Engineer: The target is the terminase small subunit of Haemophilus parahaemolyticus, possibly one domain of it: MSEQGIRAQFAKAYAQKGIAKLALVEALGKERADKMNPHTLRARASELLNDYLTVVLIEQEKKAMRERGQPLPKYRRRTYRADLMAEKSQ
The binder is an 88-residue minibinder, and the first incumbent is: SKNEEFAEEIYEEFSGFPAFRKKERALVKEFRELGLSAEDFGYEDLENLLYLVDSKLGEKYLDEIEGMDEDAIQEVIEFFRRKIAELL

Structure prediction before any mutation:
Amino acid sequence: MSEQGIRAQFAKAYAQKGIAKLALVEALGKERADKMNPHTLRARASELLNDYLTVVLIEQEKKAMRERGQPLPKYRRRTYRADLMAEKSQ
Amino acid sequence: SKNEEFAEEIYEEFSGFPAFRKKERALVKEFRELGLSAEDFGYEDLENLLYLVDSKLGEKYLDEIEGMDEDAIQEVIEFFRRKIAELL
């Protein structure tokens, strides 16, 4: 799966799970994720979440979830660093 | 609850690291500067408080939390939200 495909799958999974590492495991698949060092897996997931393109895709999935009546995890962070960086430049 | 007791155990163990208090204060400063409340604290903030302080112990606890159901994870996060609220 291409890196662009992984970002899209990550964003969908993250909107549902609210946990970046678990979202990346789903996007990569168990076989590929199991081959990665756990620290690397967590760091890569954080890098994806800090990418503004990823956040745009997450917000699109959250909108779709709201439209179909699917609740978002309450334990997720509400404000992304990527969004905070954009707001500060205003 | 047992999930709240688990969260308290994590908090107490990490409070023994000087770096934890530094991260905690930095997070509070960020929240104040951005006008955030304790309800804005989420899972990624917990990751930063634990994993970046001690990656081995942080990974151990985070992996344990990540195996819990959503309601249990919520209880853990609510505990840390209350701790952050005390500092804001």
């Amino acid at each position: 799966m291409s890196e662009q495909g992984i970002r899209a799958q990550f964003a969908k999974a993250y909107a549902q799970k609210g946990i970046a590492k678990l979202a990346l495991v789903e996007a990569l698949g168990k076989e590929r994720a199991d081959k990665m060092n756990p620290h690397t897996l967590r760091a890569r997931a954080s890098e994806l979440l800090n990418d503004y393109l990823t956040v745009v895709l997450i917000e699109q999935e959250k909108k779709a979830m709201r439209e179909r009546g699917q609740p978002l995890p309450k334990y997720r962070r509400r404000t992304y660093r990527a969004d905070l960086m954009a707001e500060k430049s205003q | 609850s047992k999930n709240e007791e688990f969260a308290e155990e994590i908090y107490e163990e990490f409070s023994g690291f000087p770096a934890f208090r530094k991260k905690e204060r930095a997070l509070v400063k960020e929240f104040r500067e951005l006008g955030l409340s304790a309800e804005d604290f989420g899972y990624e903030d917990l990751e930063n408080l634990l994993y970046l302080v001690d990656s081995k112990l942080g990974e151990k606890y985070l992996d344990e939390i990540e195996g819990m159901d959503e309601d249990a994870i919520q209880e853990v996060i609510e505990f840390f939200r209350r701790k952050i609220a005390e500092l804001l």
What does the site look like?

Analyst: Every structure and binding effect we discuss is a computer prediction, not a laboratory measurement. The modelled site is rich in positive charge, with greasy patches between. Binder helix 4 sets Glu59, Asp63 and Glu66 against target Lys21 and Arg42, beside Leu62. Helix 5 lies along target Lys74 and Tyr75. Helices 2 and 3 cover target Ile19, Arg77 and Leu84, with Glu44 reaching target Tyr14.

Engineer: Take glutamine in place of Glu39, in a loop, and lysine in place of Glu59, on helix 4. Is that variant an improvement or a regression?

Analyst: A predicted regression. Glu59 bridges target Lys21 and Arg42 and rests on His39; Lys59 only touches Pro38. A positive side chain probably suits this basic patch poorly. Residue 39 grazes target Arg78 either way. The incumbent stays.

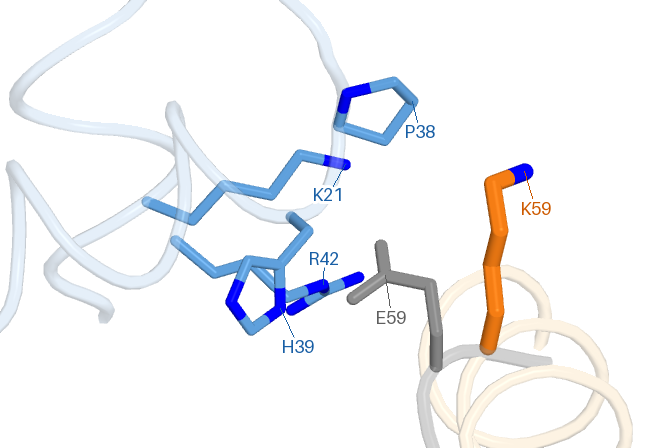
Glu59 (gray) and its replacement Lys59 (orange) near target Lys21, Pro38, His39 and Arg42 (blue). These views use one predicted model apiece and draw its polar contacts as dashes; the text counts only contacts that most of the models share.

Engineer: Next come alanine in place of Leu62, arginine in place of Glu66 and valine in place of Arg81. Does the binder hold the target any differently?

Analyst: Yes, far more weakly, by prediction. Leu62 covers target Arg42, Glu66 bridges Lys21 and Arg42, and Arg81 hydrogen-bonds to the backbone of Lys74. The variant has no trustworthy modelled pose, so its new contacts can't be read. Reversing the charge at 66 is a likely contributor, but the three changes can't be separated. The incumbent stays.

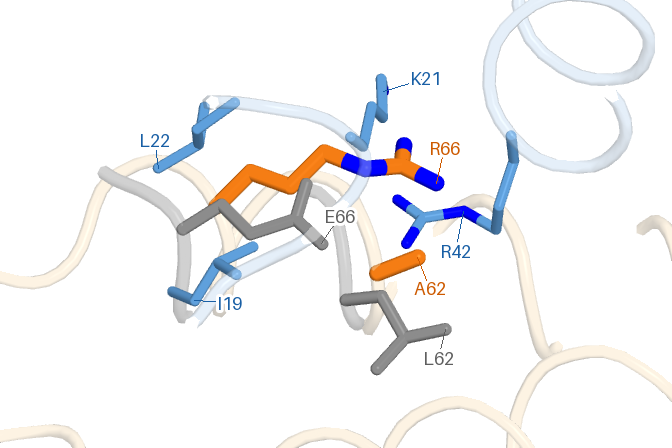
Ala62 and Arg66 laid onto the earlier pose, near target Ile19, Lys21, Leu22 and Arg42.

Engineer: Should phenylalanine in place of Leu36, in a loop, with valine in place of Glu66, count as a gain-of-binding variant?

Analyst: No, it is predicted to lose binding. Phe36 gains contact with target Tyr80 and Leu84, and Val66 still covers Ile19 and Leu22. But Val66 has no charge to offer Lys21 and Arg42, and Glu59 loses its bridges to the same pair. The lost charge pairing plausibly outweighs the added grease. The incumbent stays.

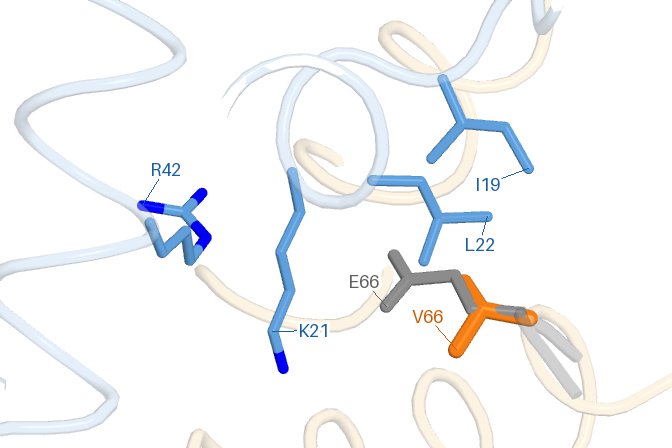
Val66 in place of Glu66, near target Ile19, Lys21, Leu22 and Arg42.

Engineer: On helix 5, leucine replaces Glu70 and methionine replaces Ile73. Does predicted affinity go up or down?

Analyst: Down, and by a lot. Both original residues lie against target Tyr75. Leu70 stays there, while Met73 moves to Ile19. Asp40 even gains a bridge to target Arg78, though Tyr51 leaves Arg42. These modest shifts don't explain so large a loss. The incumbent stays.

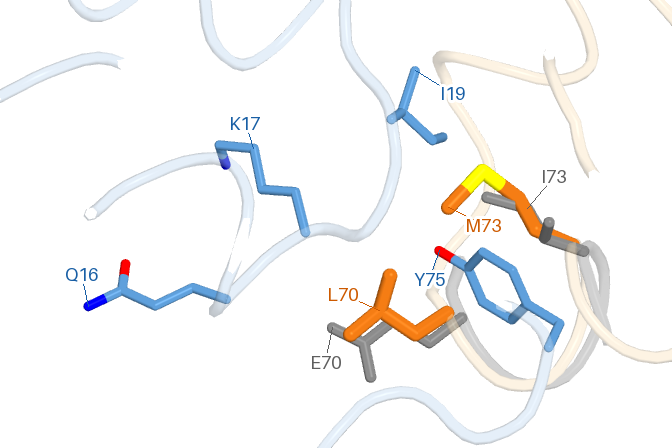
Leu70 and Met73 near target Gln16, Lys17, Ile19 and Tyr75.

Engineer: Suppose tyrosine goes in at both Glu59 and Ile73. What happens to binding?

Analyst: It probably weakens greatly. Glu59 gives up the negative charge that pairs with target Lys21 and Arg42, and Ile73 is a snug aliphatic contact for Tyr75. No dependable pose emerges, so what the tyrosines do is unknown. Losing the charge is one plausible cause, though the pair is tested together. The incumbent stays.

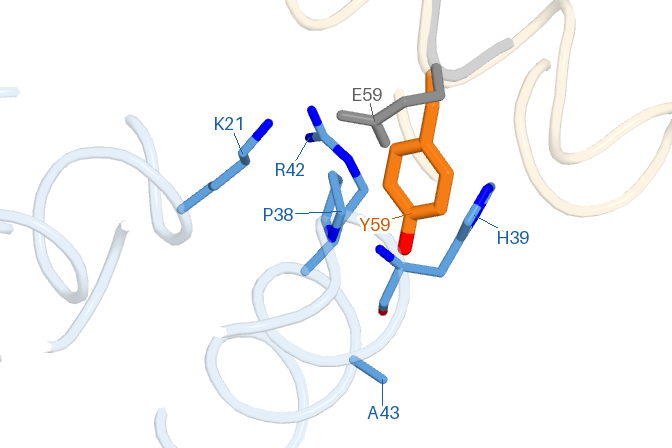
Tyr59 laid onto the earlier pose, near target Lys21, Pro38, His39, Arg42 and Ala43.

Engineer: Now proline in place of Glu44 on helix 3, with aspartate in place of Gln74 and lysine in place of Leu87, both on helix 5. Does the binder bind better?

Analyst: No, worse, according to the model. Glu44 hydrogen-bonds to target Tyr14 and rests on Leu49; Pro44 only grazes its neighbors, and the whole pose shifts. Asp74 gains a bridge to target Arg76 but leaves Lys74, and residue 87 has no steady contact before or after. Proline can't replace glutamate's polar contact, which may matter here. The incumbent stays.

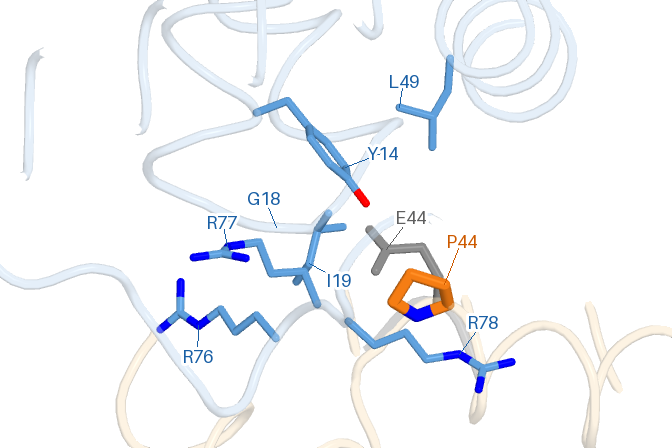
Pro44 in place of Glu44, near target Tyr14, Gly18, Ile19, Leu49, Arg76, Arg77 and Arg78.

Engineer: Leucine in place of Glu30, on helix 2, and isoleucine in place of Glu44: improvement or regression?

Analyst: A large predicted regression. Glu30 bridges target Arg77, and Glu44 hydrogen-bonds to Tyr14. Two greasy side chains can make neither contact, which is a likely reason, although the variant's pose is too uncertain to read. The incumbent stays.

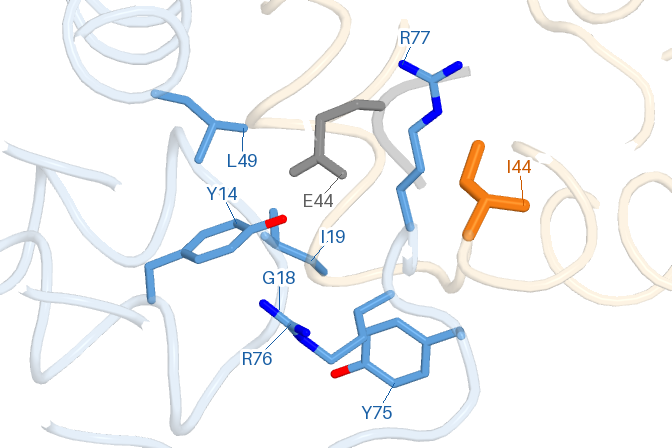
Ile44 laid onto the earlier pose, near target Tyr14, Gly18, Ile19, Leu49, Tyr75, Arg76 and Arg77.

Engineer: Would aspartate in place of Glu39 and glutamine in place of Leu62 leave binding any different?

Analyst: Yes, weaker by prediction. Gln62 keeps Leu62's contact with target Arg42 and adds a hydrogen bond, and Asp71 gains a bridge to Lys74. Yet Glu59 loses its bridges to Lys21 and Arg42, and Tyr43 its backbone pairing with Tyr75. The new hydrogen bond may not repay those losses. The incumbent stays.

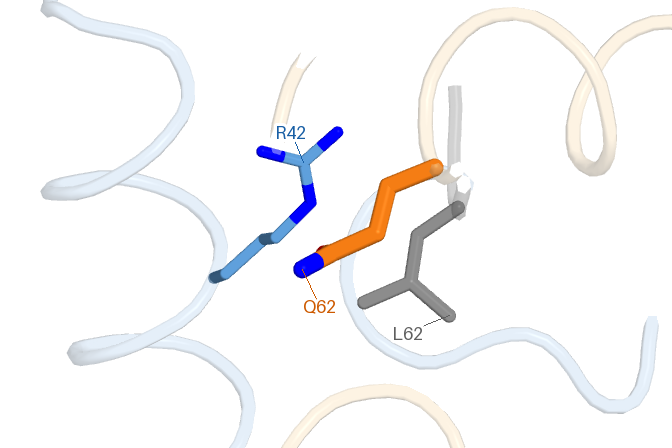
Gln62 in place of Leu62, near target Arg42.

Engineer: Alanine replaces Glu39, and phenylalanine replaces Gln74. Is this a gain-of-binding variant?

Analyst: Yes, it is predicted to gain binding. Gln74 touches target Lys74 and Tyr75 and hydrogen-bonds to the backbone of Tyr75. Phe74 gives up that bond and lies on Lys74, where an aromatic ring can cover the lysine's long chain. Ala39 still only grazes Arg78, so Phe74 looks the likelier source, though the two aren't separated. Both changes carry forward.

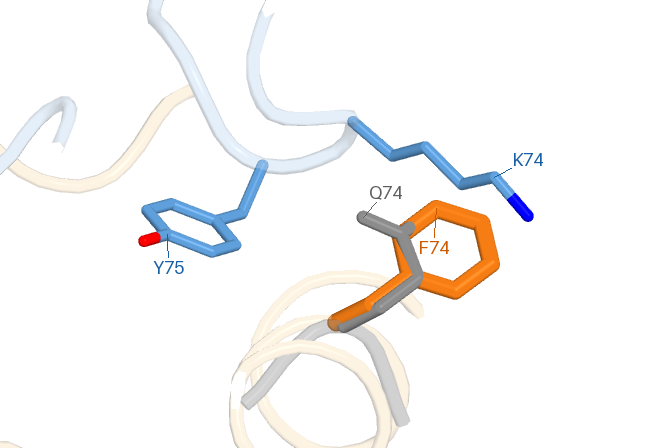
Phe74 in place of Gln74, near target Lys74 and Tyr75.

Engineer: On helix 3, tryptophan goes in for Tyr43 and lysine for Glu47. Up or down?

Analyst: Far down, by prediction. Trp43 keeps Tyr43's contacts, lying on target Ile19 and pairing with the backbone of Tyr75. Glu47 bridges target Arg42, whereas Lys47 turns to Ser46. Placing positive charge near Arg42 is the probable problem. The incumbent stays.

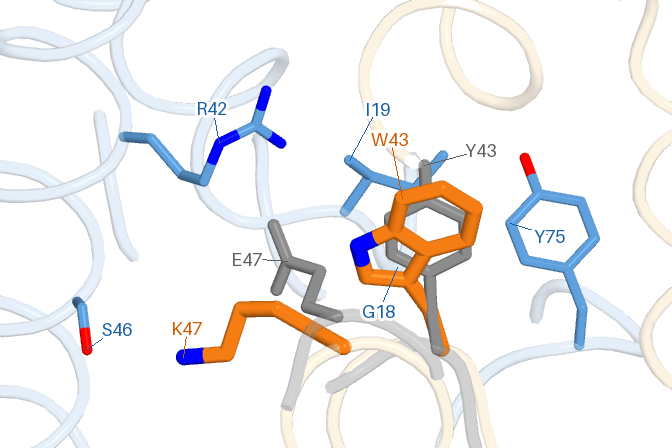
Trp43 and Lys47 near target Gly18, Ile19, Arg42, Ser46 and Tyr75.

Engineer: Suppose valine replaces Phe41, in a loop, and arginine replaces Glu47. What then?

Analyst: Binding likely weakens. Arg47 merely grazes target Arg42 and Ser46 where Glu47 makes a salt bridge; like charges again seem a poor match. Phe41's faint touch on Arg76 also goes, and Glu44 swaps Tyr14 for Ala20. The incumbent stays.

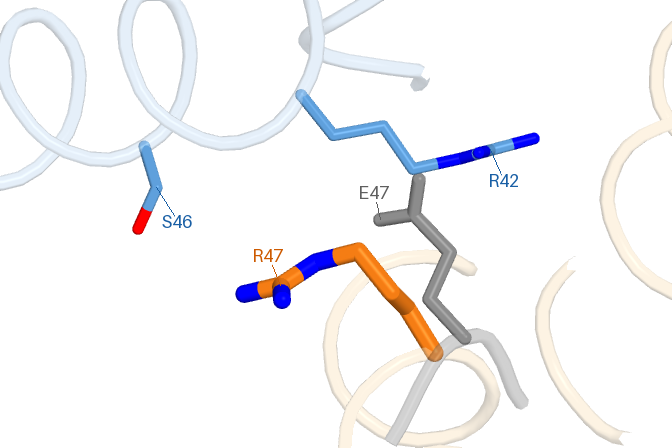
Arg47 in place of Glu47, near target Arg42 and Ser46.

Engineer: Phenylalanine goes in for both Leu34, on helix 2, and Tyr43, while glutamate returns in place of Ala39. Does the binder bind better?

Analyst: Yes, better, by prediction. Leu34 has no steady contact in this incumbent; Phe34 covers target Leu84, Met85 and Lys88. Phe43 stays on Ile19 without Tyr43's backbone pairing to Tyr75, and Glu39 still only grazes the target. The larger greasy surface at 34 is a reasonable explanation, not an isolated one. All three changes carry forward.

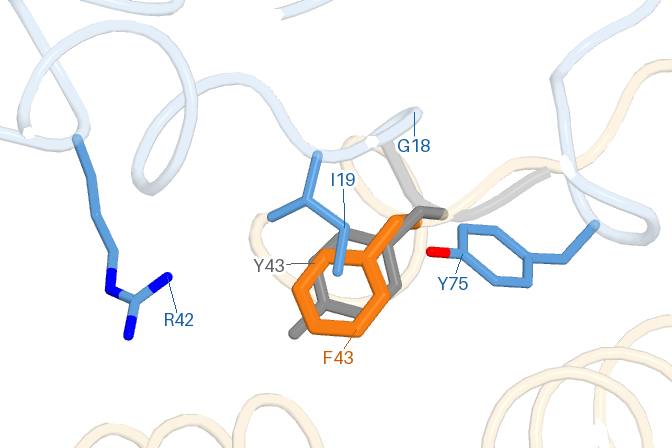
Phe43 in place of Tyr43, near target Gly18, Ile19, Arg42 and Tyr75.

Engineer: Tyrosine in place of Phe34 and lysine in place of Asp40, a loop residue: improvement or regression?

Analyst: A predicted regression. Asp40 bridges target Arg78, and its backbone hydrogen-bonds to Arg77; Lys40 instead sits near Arg77 with the same charge, which probably repels. Tyr34 keeps Leu84 and Lys88 but loses Met85. The incumbent stays.

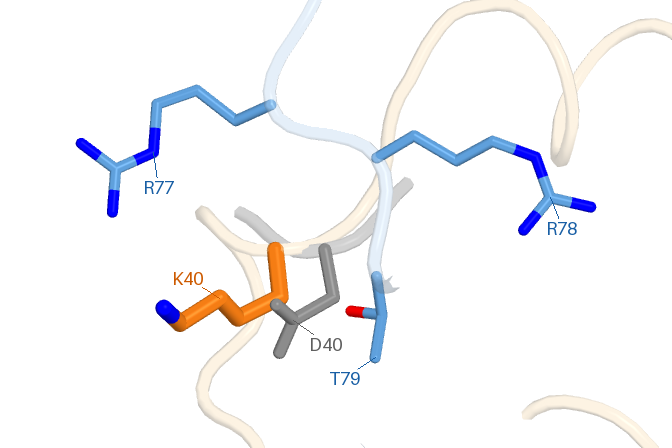
Lys40 in place of Asp40, near target Arg77, Arg78 and Thr79.

Engineer: Would tryptophan in place of Phe34, histidine in place of Phe43 and aspartate in place of Glu59 change binding?

Analyst: Yes, it is expected to be weaker. Trp34 trades target Met85 for Glu87, and Glu33 loses its bridge to Lys88. His43 stays on Ile19. Asp59 keeps the bridge to Arg42 but, perhaps being shorter, loses the packing there and on Pro38. No single change can be blamed. The incumbent stays.

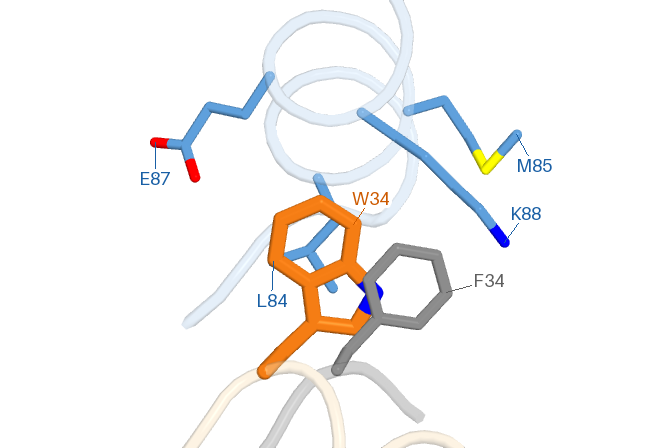
Trp34 in place of Phe34, near target Leu84, Met85, Glu87 and Lys88.

Engineer: Should glutamate in place of Asp40, tryptophan in place of Phe43 and threonine in place of Leu62 count as a gain?

Analyst: No, predicted binding drops. Glu40 keeps the negative charge but swaps Asp40's contacts with target Arg77 and Arg78 for hydrogen bonds to Thr79. Trp43 holds Ile19 and regains the backbone pairing with Tyr75; Thr62 still touches Arg42. The lost bridge to Arg78 may contribute. The incumbent stays.

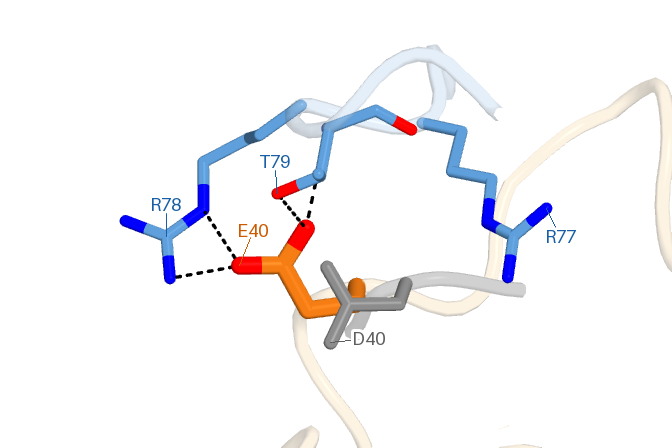
Glu40 in place of Asp40, near target Arg77, Arg78 and Thr79.

Engineer: Leucine replaces Glu44, and tyrosine replaces Leu62. Up or down?

Analyst: Down sharply, by prediction. Glu44 hydrogen-bonds to target Tyr14 and to the backbone of Ala20, and leucine's side chain can do neither. That is a plausible cause, but Tyr62 changes the Arg42 contact too, and no reliable pose shows the result. The incumbent stays.

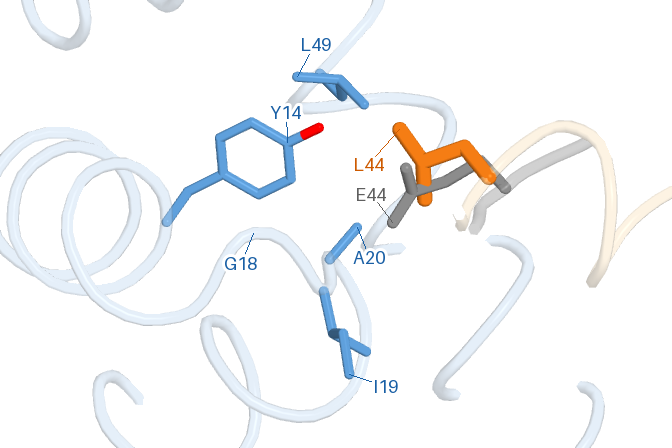
Leu44 laid onto the earlier pose, near target Tyr14, Gly18, Ile19, Ala20 and Leu49.

Engineer: Suppose serine replaces Glu33, on helix 2, tyrosine replaces Phe43 and leucine replaces Phe74. What happens?

Analyst: Probably little change at all. Ser33 loses the bridge to target Lys88, but Tyr43 keeps Ile19 and regains the backbone pairing with Tyr75. Leu74 covers Lys74 and Tyr75 as Phe74 does. Gains and losses may roughly cancel. The incumbent stays.

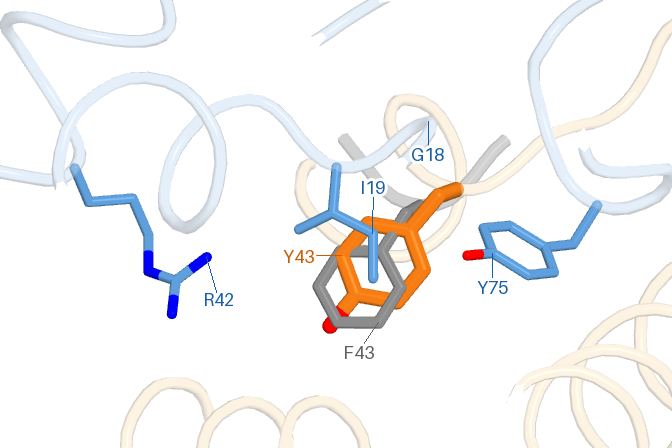
Tyr43 in place of Phe43, near target Gly18, Ile19, Arg42 and Tyr75.

Engineer: Alanine goes in for Gly42, in the loop before helix 3, and tyrosine for Asn48, on that helix. Does the binder bind better?

Analyst: Yes, much better, by prediction. Gly42 only grazes target Tyr75 and Arg77, while Ala42 settles against Arg77, perhaps through its added methyl group. Glu44 gains a bridge to Arg77 as Asp45 loses one, and Arg81 drops its backbone hydrogen bonds. Residue 48 has no steady contact before or after. The contacts don't fully account for so large a gain. Both changes carry forward.

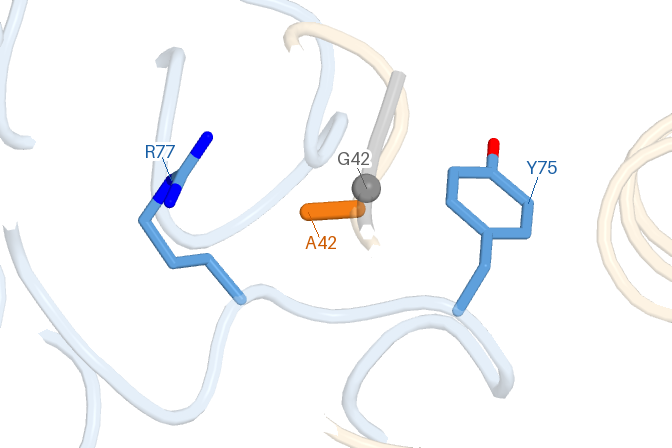
Ala42 in place of Gly42, near target Tyr75 and Arg77.

Engineer: Which design is the overall best?

Analyst: This last one, predicted to bind far better than the starting design. It carries Phe34, Ala42, Phe43, Tyr48 and Phe74, with Glu39 back as it began: SKNEEFAEEIYEEFSGFPAFRKKERALVKEFREFGLSAEDFAFEDLEYLLYLVDSKLGEKYLDEIEGMDEDAIFEVIEFFRRKIAELL

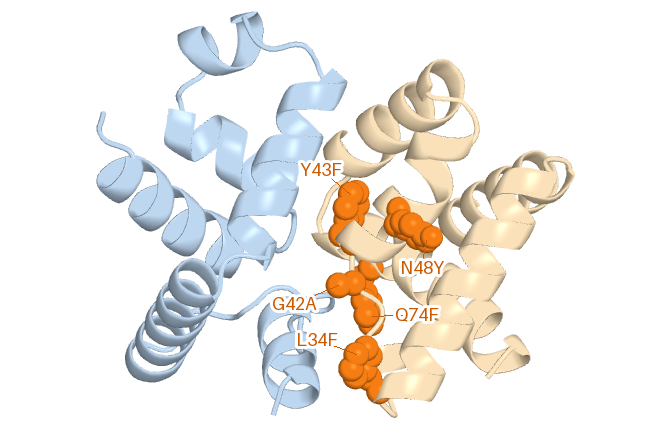
The whole final complex, target pale blue and binder pale orange, with side chains that differ from the start as orange spheres.

Engineer: What does this target want from a binder?

Analyst: The predictions favor negative charge facing its basic residues. Glu59, Asp63 and Glu66 serve target Lys21 and Arg42, Glu47 serves Arg42, and Asp40 serves Arg78. Every tested replacement at 40, 47, 59 and 66 ranks lower, even the shorter or longer acids at 59 and 40, though always alongside other changes. Keep Glu44 as well: proline, isoleucine and leucine all fare worse there, where it meets Tyr14 and Ala20.

Between the charges, use greasy or aromatic side chains. Phenylalanine at 34 suits Leu84, Met85 and Lys88, and variants with tyrosine or tryptophan there do worse. Position 74 favors a greasy residue over Lys74 and Tyr75, with phenylalanine and leucine about equal. Position 43 needs contact with Ile19 but tolerates phenylalanine or tyrosine. Leu62 is best kept over Arg42, and Ile73 against Tyr75, with the same caution about combined changes. Alanine at 42 looks helpful, though Tyr48 arrives with it.

Above all, avoid placing lysine or arginine against Lys21, Arg42 or Arg77.